Mutating an antibody Fv against a PqqD family protein

The surface covered by the starting antibody was a largely helical face of a PqqD family protein from the PVC group, where acidic side chains lay beside nonpolar patches and neighbouring loops. The target sequence may represent a single domain of that protein. Every structure and every effect on binding described here came from computation, not experiment.

Target sequence: MRGRYFVTEKDPRYRRAASAVKRSVAGEVFLVPVTNGVADVMSLYVLNPTAEVIWDLLEEPRSLNEICEHIRQVTGEAGAHVREDCCNFLNQLEELGLVERA

Starting Fv: VH: EVQLQQSGAELVRAGSSVKMSCKASGYIFLASFMNWVKQRPGQGLEWIGYIIPLNDRTKYNEKFKGKTTLTVDKSSSTAYMQLRSLTSEDSAVYFCARSGQGYRPRGMQYWGQGTTLTVSS VL: DISMTQGTSSLSARLGDRVTISCRASQDVYLYLNWYQQKPDGTVSLLIYYANKLQSGVPSRFSGSGSGTDYSLTISTLEQEDIATYFCQQDRSKPYTFGGGTKLEIK

Here is the predicted structure of the unmutated complex.
Amino acid sequence: MRGRYFVTEKDPRYRRAASAVKRSVAGEVFLVPVTNGVADVMSLYVLNPTAEVIWDLLEEPRSLNEICEHIRQVTGEAGAHVREDCCNFLNQLEELGLVERA
Amino acid sequence: EVQLQQSGAELVRAGSSVKMSCKASGYIFLASFMNWVKQRPGQGLEWIGYIIPLNDRTKYNEKFKGKTTLTVDKSSSTAYMQLRSLTSEDSAVYFCARSGQGYRPRGMQYWGQGTTLTVSS
Amino acid sequence: DISMTQGTSSLSARLGDRVTISCRASQDVYLYLNWYQQKPDGTVSLLIYYANKLQSGVPSRFSGSGSGTDYSLTISTLEQEDIATYFCQQDRSKPYTFGGGTKLEIK
């Protein structure tokens, strides 16, 4: 019958691709990549509050839908932009080598 | 004070190559995307691509693949753009511009002063 | 590629006027739309990001609005220093693309 069940199955899963330690300095939160047990302090990533939540969720592999649902809950945002913004941020992290598809 | 300092104007012959630089001050170099933008009179602004200083990954506008090579030197906080097989179409002002990362991106927040390239035949 | 169209390439207005510059994307850019100012000396600076967020240090007379494919930059009260060319740019999809620019002059 109808093609409503051709719904896009685009619910990719993500996991952390690199070890990094989270630091808070003077109210700023950032990630410091760690290679072979050594922190690379020359490679800092400043995390805004929402980015920090997403990074923390990725302590375990998560799907895009799981990440978006959690962001809606903690921020109270219900708009369609949450999915686009989460997807865009995860693509940034993937390009930076901090996150990968699981 | 955050600053991107670009190398001086270049006058080069058609068919040759040129390499220009963009030196970043402070912390903006490592945690960002270093973009390059071309401006020819009458054509506005064209995005060439960017390089990620952290891992040397690049993204190029397809129009500029084969023409350009983006590199970085982390120790000097300097990004480079090489243009090859120069023609008069490459005569332009070239900007480097830093964009940051984040949940909602903030555009190209810092721009260099531009490098003028003139290609003579 | 997402093409960006600024329907007006040149615009004249009087000091104190409210000025609006439009920008249309060939497809939805999901608020990933930025506005830049290029002064006559060639200096480029960011004004607005994510469609409507004001960059630090930018006067509050500048604002951005829009969604989907249609976006606008507004200067509520035009000042002499606002003589410049204004570019929209999308960062939703690579390659990033700019509008053709709108040159603003004071008459």
């Amino acid at each position: 019958m109808r093609g409503r069940y051709f719904v896009t199955e685009k619910d990719p899963r993500y996991r952390r691709a690199a070890s990094a330690v989270k630091r808070s300095v003077a109210g700023e939160v950032f990630l410091v990549p760690v290679t072979n047990g050594v922190a690379d302090v020359m490679s800092l990533y400043v995390l805004n509050p929402t980015a920090e939540v997403i990074w923390d969720l990725l302590e375990e592999p998560r799907s895009l839908n799981e990440i978006c649902e959690h962001i809606r809950q903690v921020t109270g945002e219900a708009g369609a932009h949450v999915r686009e913004d989460c997807c865009n941020f995860l693509n940034q992290l993937e390009e930076l080598g901090l996150v990968e598809r699981a | 004070e955050v600053q991107l300092q670009q190398s001086g104007a270049e006058l080069v012959r058609a068919g040759s190559s040129v390499k220009m630089s963009c030196k970043a001050s402070g912390y903006i170099f490592l945690a960002s995307f270093m973009n390059w933008v071309k401006q020819r009179p009458g054509q506005g602004l064209e995005w060439i691509g960017y390089i990620i200083p952290l891992n040397d990954r690049t993204k190029y506008n397809e129009k500029f693949k084969g023409k350009t090579t983006l590199t970085v030197d982390k120790s000097s906080s300097t990004a480079y753009m090489q243009l090859r097989s120069l023609t008069s179409e490459d005569s332009a002002v070239y900007f480097c511009a830093r964009s940051g990362q984040g949940y909602r991106p903030r555009g190209m927040q810092y721009w260099g002063q531009g490098t003028t390239l003139t290609v003579s035949s | 590629d997402i093409s960006m169209t600024q329907g007006t390439s040149s615009l004249s207005a009087r000091l104190g006027d409210r000025v609006t510059i439009s920008c249309r994307a060939s497809q939805d850019v999901y608020l990933y739309l930025n506005w830049y100012q290029q002064k006559p000396d060639g200096t480029v600076s960011l004004l607005i990001y994510y469609a409507n967020k004001l960059q630090s240090g930018v006067p509050s007379r500048f604002s951005g609005s829009g969604s989907g494919t249609d976006y606008s930059l507004t200067i509520s009260t035009l000042e002499q220093e606002d003589i410049a060319t204004y570019f929209c740019q999308q960062d939703r999809s690579k390659p990033y693309t700019f509008g053709g620019g709108t040159k603003l002059e004071i008459k």

Residues were numbered sequentially along each chain, not by an antibody scheme. Binder residues carry the label VH or VL, and unlabelled residues belong to the target.

In the starting model, VH CDR-H2 gathered around Glu95 and Leu96, CDR-H3 reached Thr50, Ile54, Glu77, Asp85, Cys86 and Gln92, and VL lay mainly along His81, Glu84, Asp85 and Asn88. Each trial made one mutation in the incumbent, the best design up to that point, and was compared with it.

Trial 1. With leucine in place of VL Tyr32, in CDR-L1, predicted affinity decreased. The tyrosine had hydrogen-bonded to Asp85 and to the backbone of Glu84 while resting against Asn88. The variant could not be placed reliably on the target, so its contacts were unknown. Leucine has neither a hydroxyl nor a flat ring, and probably made a poor partner for this polar stretch of helix. The starting design remained the incumbent.

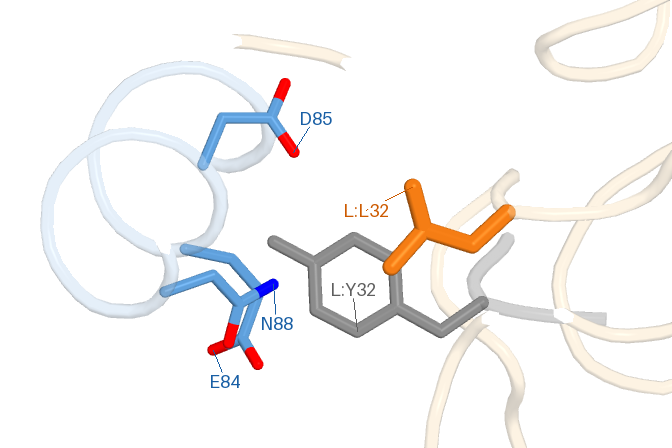
Leucine in place of VL Tyr32, with Glu84, Asp85 and Asn88; in the close-ups the old side chain is gray, the new one orange and the target's residues blue. In every panel, a dashed line is a polar contact in that particular model; the text counts only contacts that most of the models share.

Trial 2. Glycine in place of VH Tyr103, in CDR-H3, was expected to reduce affinity greatly. The tyrosine had lain against Thr50, Ile54, Asp85 and Cys86, bridging helical segments that are far apart in sequence. No trustworthy model of the new complex emerged. Removing the side chain presumably left that surface unfilled and may also have loosened the loop, so the tyrosine stayed.

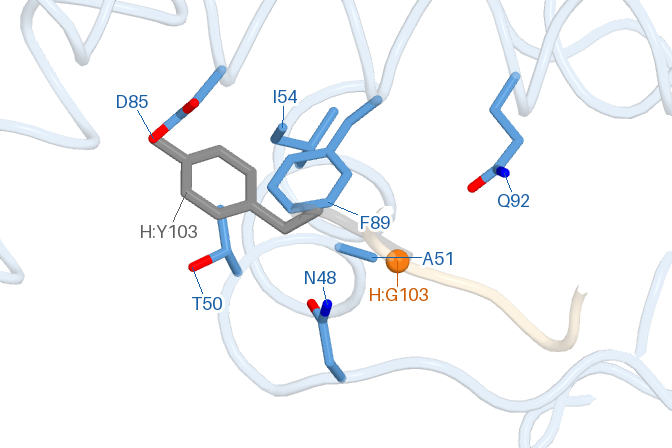
Glycine in place of VH Tyr103, shown with target residues including Thr50, Ile54, Asp85 and Phe89.

Trial 3. Tryptophan in place of VH Ile52, in CDR-H2, gave a much lower predicted affinity. Isoleucine had fitted against Glu95 and Leu96, whereas the position of the variant on the target was uncertain. Both side chains are hydrophobic, but the indole ring is far larger and may have been too bulky for a spot surrounded by other contacting residues. The mutation was dropped.

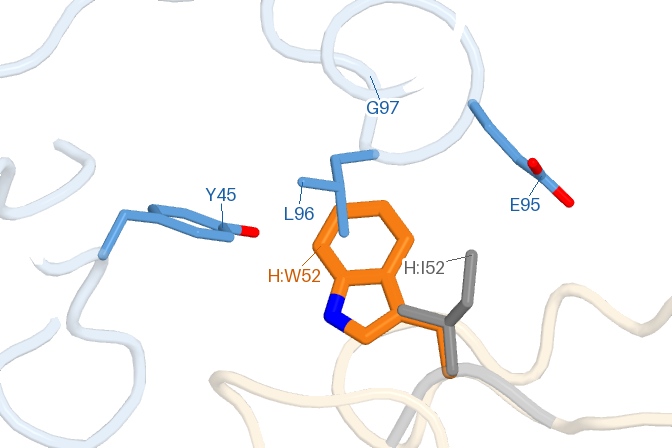
Tryptophan in place of VH Ile52, superposed on the earlier pose, with Tyr45, Glu95, Leu96 and Gly97.

Trial 4. When asparagine was put in place of VH Arg104, in CDR-H3, predicted affinity fell sharply. The arginine had formed salt bridges with Glu77 and Asp85 and also leaned on the latter. No dependable binding geometry was found for the variant. A short, neutral amide would offer neither the reach nor the charge to join those carboxylates, which was the likely cost. The incumbent was unchanged.

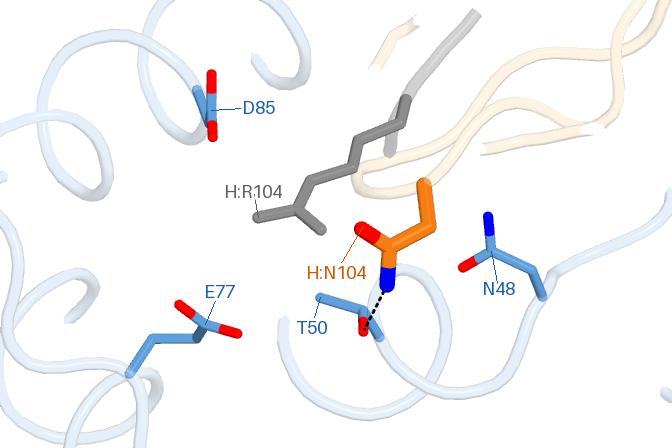
Asparagine in place of VH Arg104, with Asn48, Thr50, Glu77 and Asp85.

Trial 5. Alanine in place of VL Tyr32 lowered predicted affinity. As with leucine, the modelled complex was too uncertain to show what had replaced the tyrosine's contacts with Glu84, Asp85 and Asn88. A small and a larger aliphatic side chain had now both fallen short, suggesting that the hydroxyl, the ring or both mattered here. Tyrosine was retained.

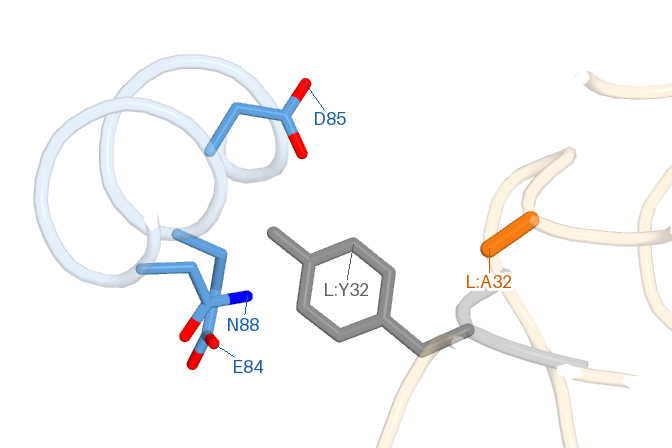
Alanine in place of VL Tyr32, with Glu84, Asp85 and Asn88.

Trial 6. Aspartate in place of VL Leu31, in CDR-L1, left predicted affinity essentially unchanged. Leucine had rested against His81, and aspartate did the same. Since a hydrophobic side chain and a charged one served about equally, this contact was probably peripheral and partly exposed to solvent. With nothing gained, the leucine was kept.

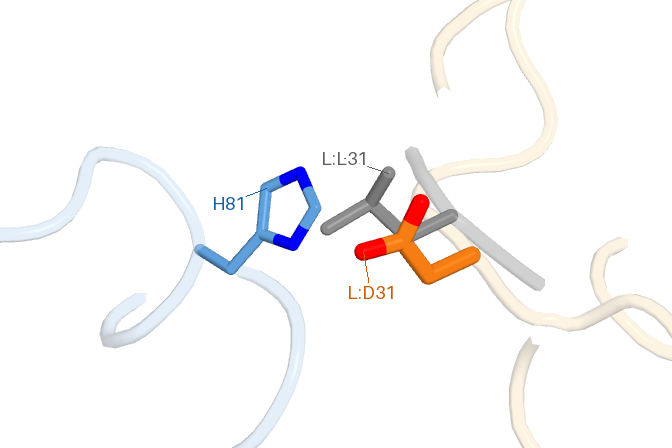
Aspartate in place of VL Leu31, with His81.

Trial 7. With arginine in place of VH Tyr27, in CDR-H1, predicted affinity increased. The tyrosine had made no consistent contact with the target, and the arginine only grazed Met42, while VH Lys59 lost its contact with Glu95. These changes did not explain the gain. Extra positive charge near an acidic target, or a shift in the loop, might have contributed. The variant became the incumbent.

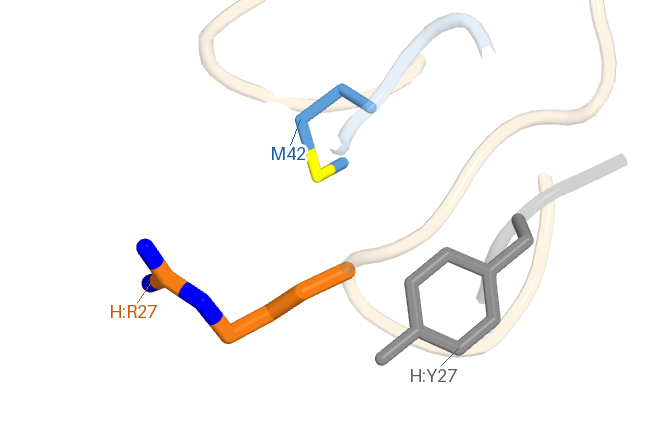
Arginine in place of VH Tyr27, with the two designs superposed and Met42 drawn.

Trial 8. Arginine in place of VH Asn55, in CDR-H2, was expected to reduce affinity. In the incumbent, the asparagine hydrogen-bonded to the backbone of Glu95; the arginine lay against Leu96 and Gly97 instead. VH Leu54 picked up a contact with Ser43, but VH Arg57 lost its hydrogen bond to the backbone of Glu94. The new packing apparently did not make up for the lost bonds at the end of the target helix, where a short amide is well suited to meet exposed backbone groups. Asparagine stayed.

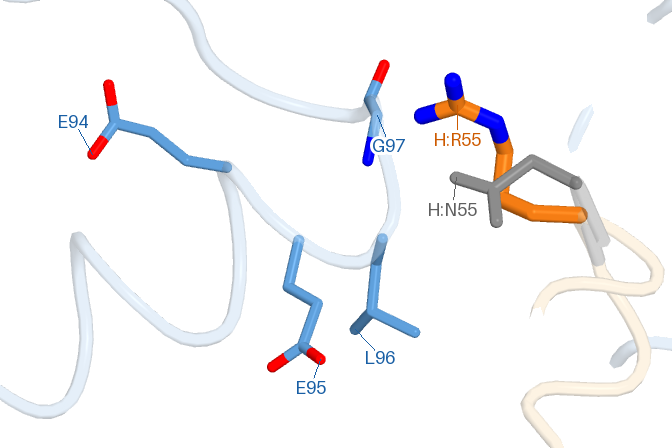
Arginine in place of VH Asn55, with Glu94, Glu95, Leu96 and Gly97.

Trial 9. Predicted affinity was far lower with leucine in place of VH Phe33, in CDR-H1. The phenyl ring had by then been packing against Gln92, Glu95 and Leu96, and the variant had no convincing pose. Leucine is shorter and branched, so it may have given up the ring's broad contact while offering nothing to the polar groups nearby. It was not carried forward.

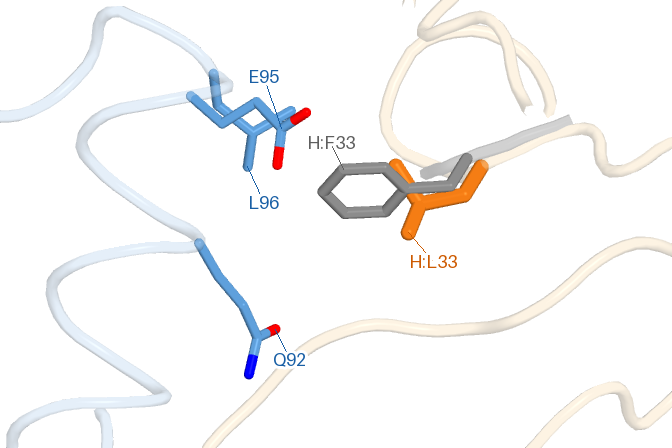
Leucine in place of VH Phe33, with Gln92, Glu95 and Leu96.

Trial 10. Predicted affinity was higher with arginine in place of VH Phe33. The ring's packing against Gln92, Glu95 and Leu96 gave way to a salt bridge with Glu95. Elsewhere, VH Arg57 settled against Glu95 and VH Tyr103 gained contact with Phe89. Taken with the leucine result, this suggested that the position needed reach more than hydrophobicity, and that a charge complementary to Glu95 made better use of that reach. The new incumbent carried both VH Arg27 and VH Arg33.

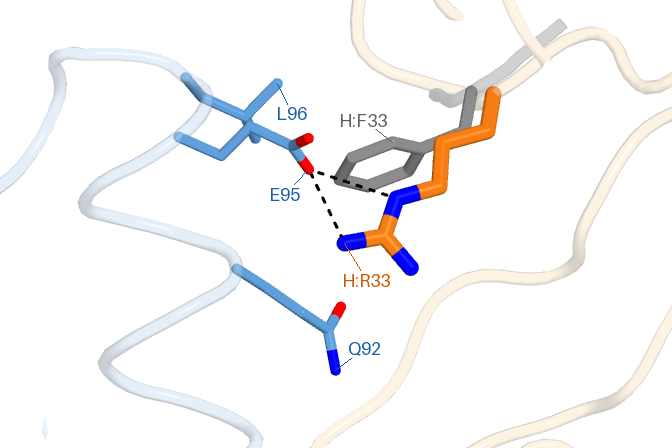
Arginine in place of VH Phe33, with Gln92, Glu95 and Leu96.

Trial 11. Serine in place of VH Arg104 brought a large decrease in predicted affinity. The arginine had still been paired with Glu77 and Asp85, and without it the complex could not be modelled with confidence. Serine, like asparagine, can form hydrogen bonds but is short and uncharged. Polarity alone therefore seemed insufficient for this acidic site, and the arginine was kept.

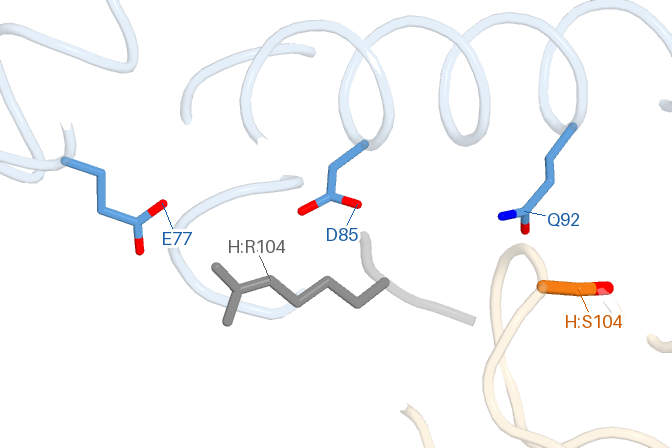
Serine in place of VH Arg104, superposed on the earlier pose, with Glu77, Asp85 and Gln92.

Trial 12. With isoleucine in place of VH Tyr103, predicted affinity dropped steeply. The tyrosine's footprint in the incumbent took in Thr50, Ala51, Ile54, Asp85, Cys86 and Phe89; how the variant sat was unresolved. Isoleucine preserved nonpolar character, but its short, beta-branched side chain probably could not span the pocket as the ring had. The incumbent stood.

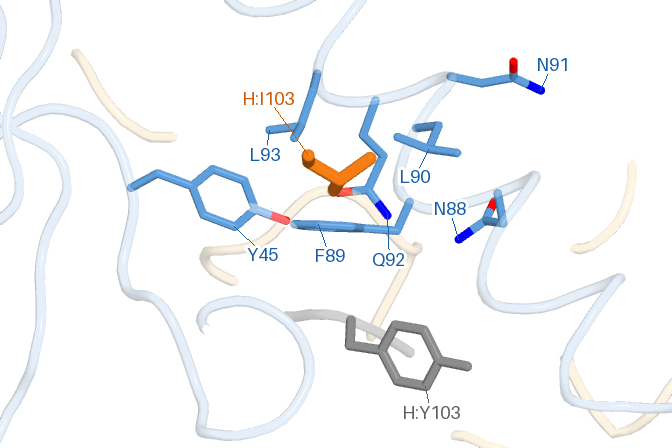
Isoleucine in place of VH Tyr103, superposed on the earlier pose, with target residues including Tyr45, Asn88, Phe89 and Gln92.

Trial 13. Aspartate in place of VH Ile52 was expected to reduce affinity severely. Isoleucine had continued to pack against Glu95 and Leu96, and no reliable pose was obtained after the exchange. A carboxylate there would face a like charge on Glu95 and give Leu96 little nonpolar surface. Together with the tryptophan result, this pointed to a need for both modest size and hydrophobicity. Isoleucine was retained.

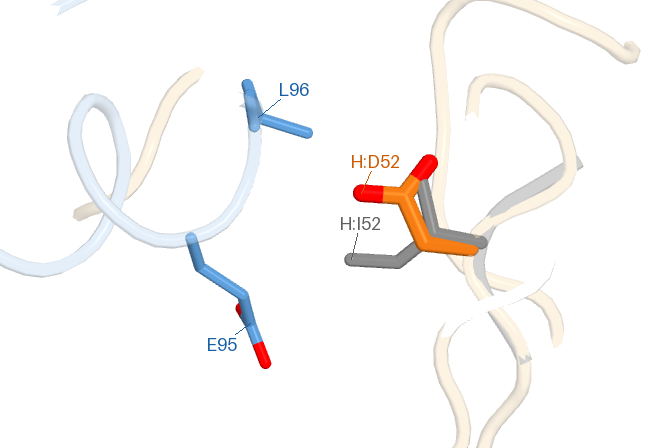
Aspartate in place of VH Ile52, superposed on the earlier pose, with Glu95 and Leu96.

Trial 14. For arginine in place of VH Tyr103, predicted affinity was much lower. The variant again lacked a credible pose, leaving nothing to compare with the tyrosine's broad packing. Although Asp85 bordered the pocket, Ala51, Ile54, Cys86 and Phe89 would make poor surroundings for a charge. The results with glycine, isoleucine and arginine were all consistent with a preference for a large aromatic ring, and the tyrosine remained.

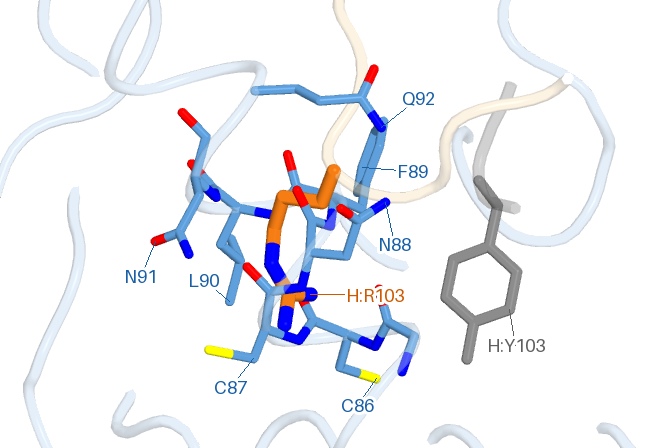
Arginine in place of VH Tyr103, superposed on the earlier pose, with target residues including Asp85, Cys86, Phe89 and Gln92.

Trial 15. Leucine in place of VL Tyr32, now in the design carrying VH Arg27 and VH Arg33, decreased predicted affinity. This time the contacts could be read. Tyrosine had hydrogen-bonded to the side chain of Asp85 and the backbone of Glu84 and Asp85, and packed against Asn88, whereas leucine merely brushed Asp85 and Asn88. VH Arg57 also lost its hydrogen bond to the backbone of Glu95. New contacts of VH Ala31 with Tyr45, VH Leu54 with Leu96 and the VH Tyr103 backbone with Asn48 evidently did not compensate. This supported a hydrogen-bonding role for the tyrosine, which was kept.

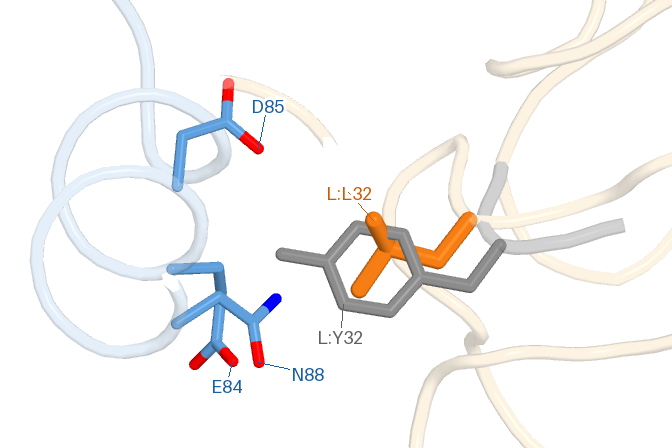
Leucine in place of VL Tyr32, with Glu84, Asp85 and Asn88.

Trial 16. Methionine in place of VH Phe29, in CDR-H1, was expected to enhance affinity. The phenylalanine had rested on Val46; the methionine lay against Leu44, and neighbouring VH Ile28 gained a contact with Met42. A flexible, unbranched hydrophobic side chain may have let CDR-H1 fit more closely along this target loop than the rigid ring had. The mutation joined the two arginines in the incumbent.

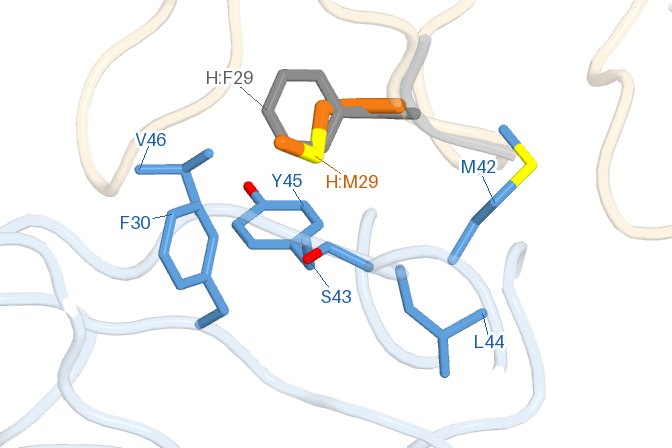
Methionine in place of VH Phe29, with Phe30 and the target loop from Met42 to Val46.

Trial 17. Valine in place of VH Pro105, in CDR-H3, increased predicted affinity. Proline had packed against Asn88, while valine made a hydrogen bond to Gln92 through its backbone. VH Arg106 and VL Tyr32 each gained a hydrogen bond to Asn88. In exchange, VH Tyr103 lost contact with Phe89, and VL Tyr32 lost its bonds to the backbone of Glu84 and Asp85. Replacing proline frees a backbone NH and relaxes the chain, so the benefit may have owed more to removing the ring than to valine itself. This variant took over as the incumbent.

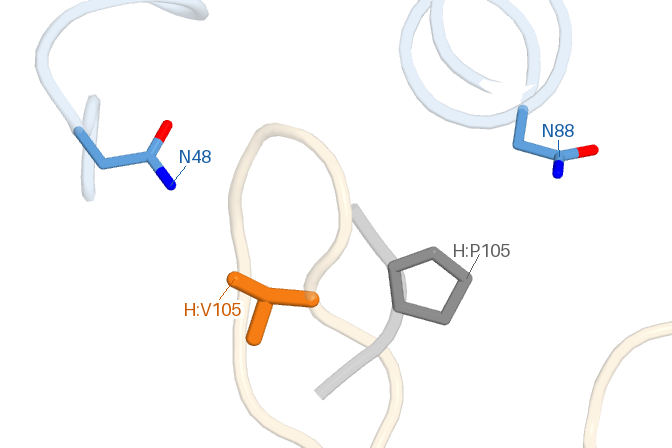
Valine in place of VH Pro105, with Asn48 and Asn88.

Trial 18. With asparagine in place of VH Ile52, predicted affinity decreased greatly. Close packing against Glu95 and Leu96 dwindled to a glancing touch. VH Leu30 also came away from Ser43, VH Arg57 stopped packing against Glu95, and the backbone of VH Gly102 lost its hydrogen bond to Gln92. Asparagine is neutral, so charge repulsion could not be the whole story at this position. A snug aliphatic contact seemed to help seat the surrounding loops, and isoleucine stayed.

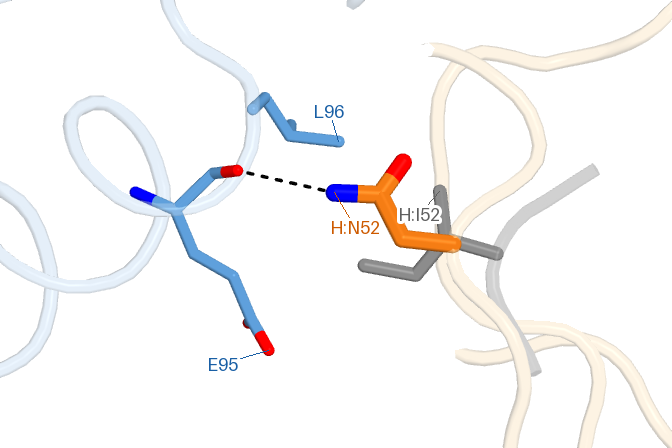
Asparagine in place of VH Ile52, with Glu95 and Leu96.

The best design overall was the incumbent from trial 17, whose predicted affinity was far higher than that of the starting Fv. It carried arginine in place of VH Tyr27, methionine in place of VH Phe29, arginine in place of VH Phe33 and valine in place of VH Pro105, with VL unaltered. In its confidently modelled interface, VH Met29 lay against Val46 rather than Leu44, and VH Arg27 had no steady target contact.

Final Fv: VH: EVQLQQSGAELVRAGSSVKMSCKASGRIMLASRMNWVKQRPGQGLEWIGYIIPLNDRTKYNEKFKGKTTLTVDKSSSTAYMQLRSLTSEDSAVYFCARSGQGYRVRGMQYWGQGTTLTVSS VL: DISMTQGTSSLSARLGDRVTISCRASQDVYLYLNWYQQKPDGTVSLLIYYANKLQSGVPSRFSGSGSGTDYSLTISTLEQEDIATYFCQQDRSKPYTFGGGTKLEIK

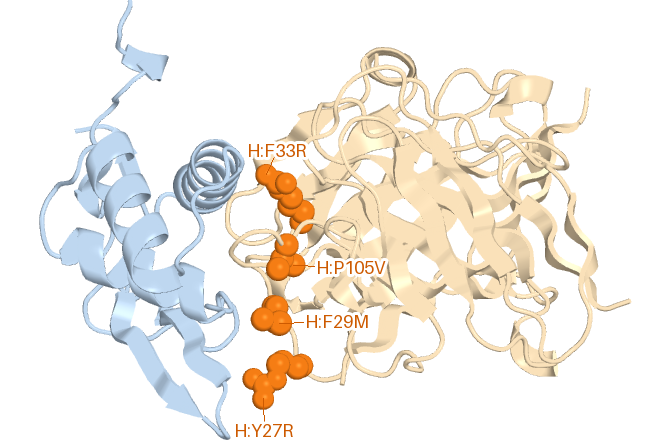
The whole final complex, with the target pale blue, the binder pale orange and the side chains that differ from the start as orange spheres.

For this target, the predictions favored an aromatic anchor flanked by well-placed positive charges. Tyrosine at VH 103 filled the pocket around Thr50, Ala51, Ile54, Asp85 and Cys86, arginine at VH 104 paired with Glu77 and Asp85, and arginine at VH 33 paired with Glu95. Around that core, they favored a compact hydrophobic isoleucine at VH 52 against Glu95 and Leu96, a short amide at VH 55 for the target backbone, and a hydrogen-bonding tyrosine at VL 32 for Asp85 and Asn88. Flexible methionine at VH 29 suited the loop from Met42 to Val46, and valine at VH 105 allowed a backbone bond to Gln92. Arginine at VH 27 was favored for unclear reasons, and VL 31 accepted either residue tested.

The predictions argued against nonaromatic residues at VH 103, short neutral ones at VH 104, bulky or polar ones at VH 52, leucine at VH 33 and aliphatic ones at VL 32. They also gave no support to adding positive charge indiscriminately: despite the acidic surface, arginine was disfavored where it displaced the ring at VH 103 or the backbone-binding amide at VH 55.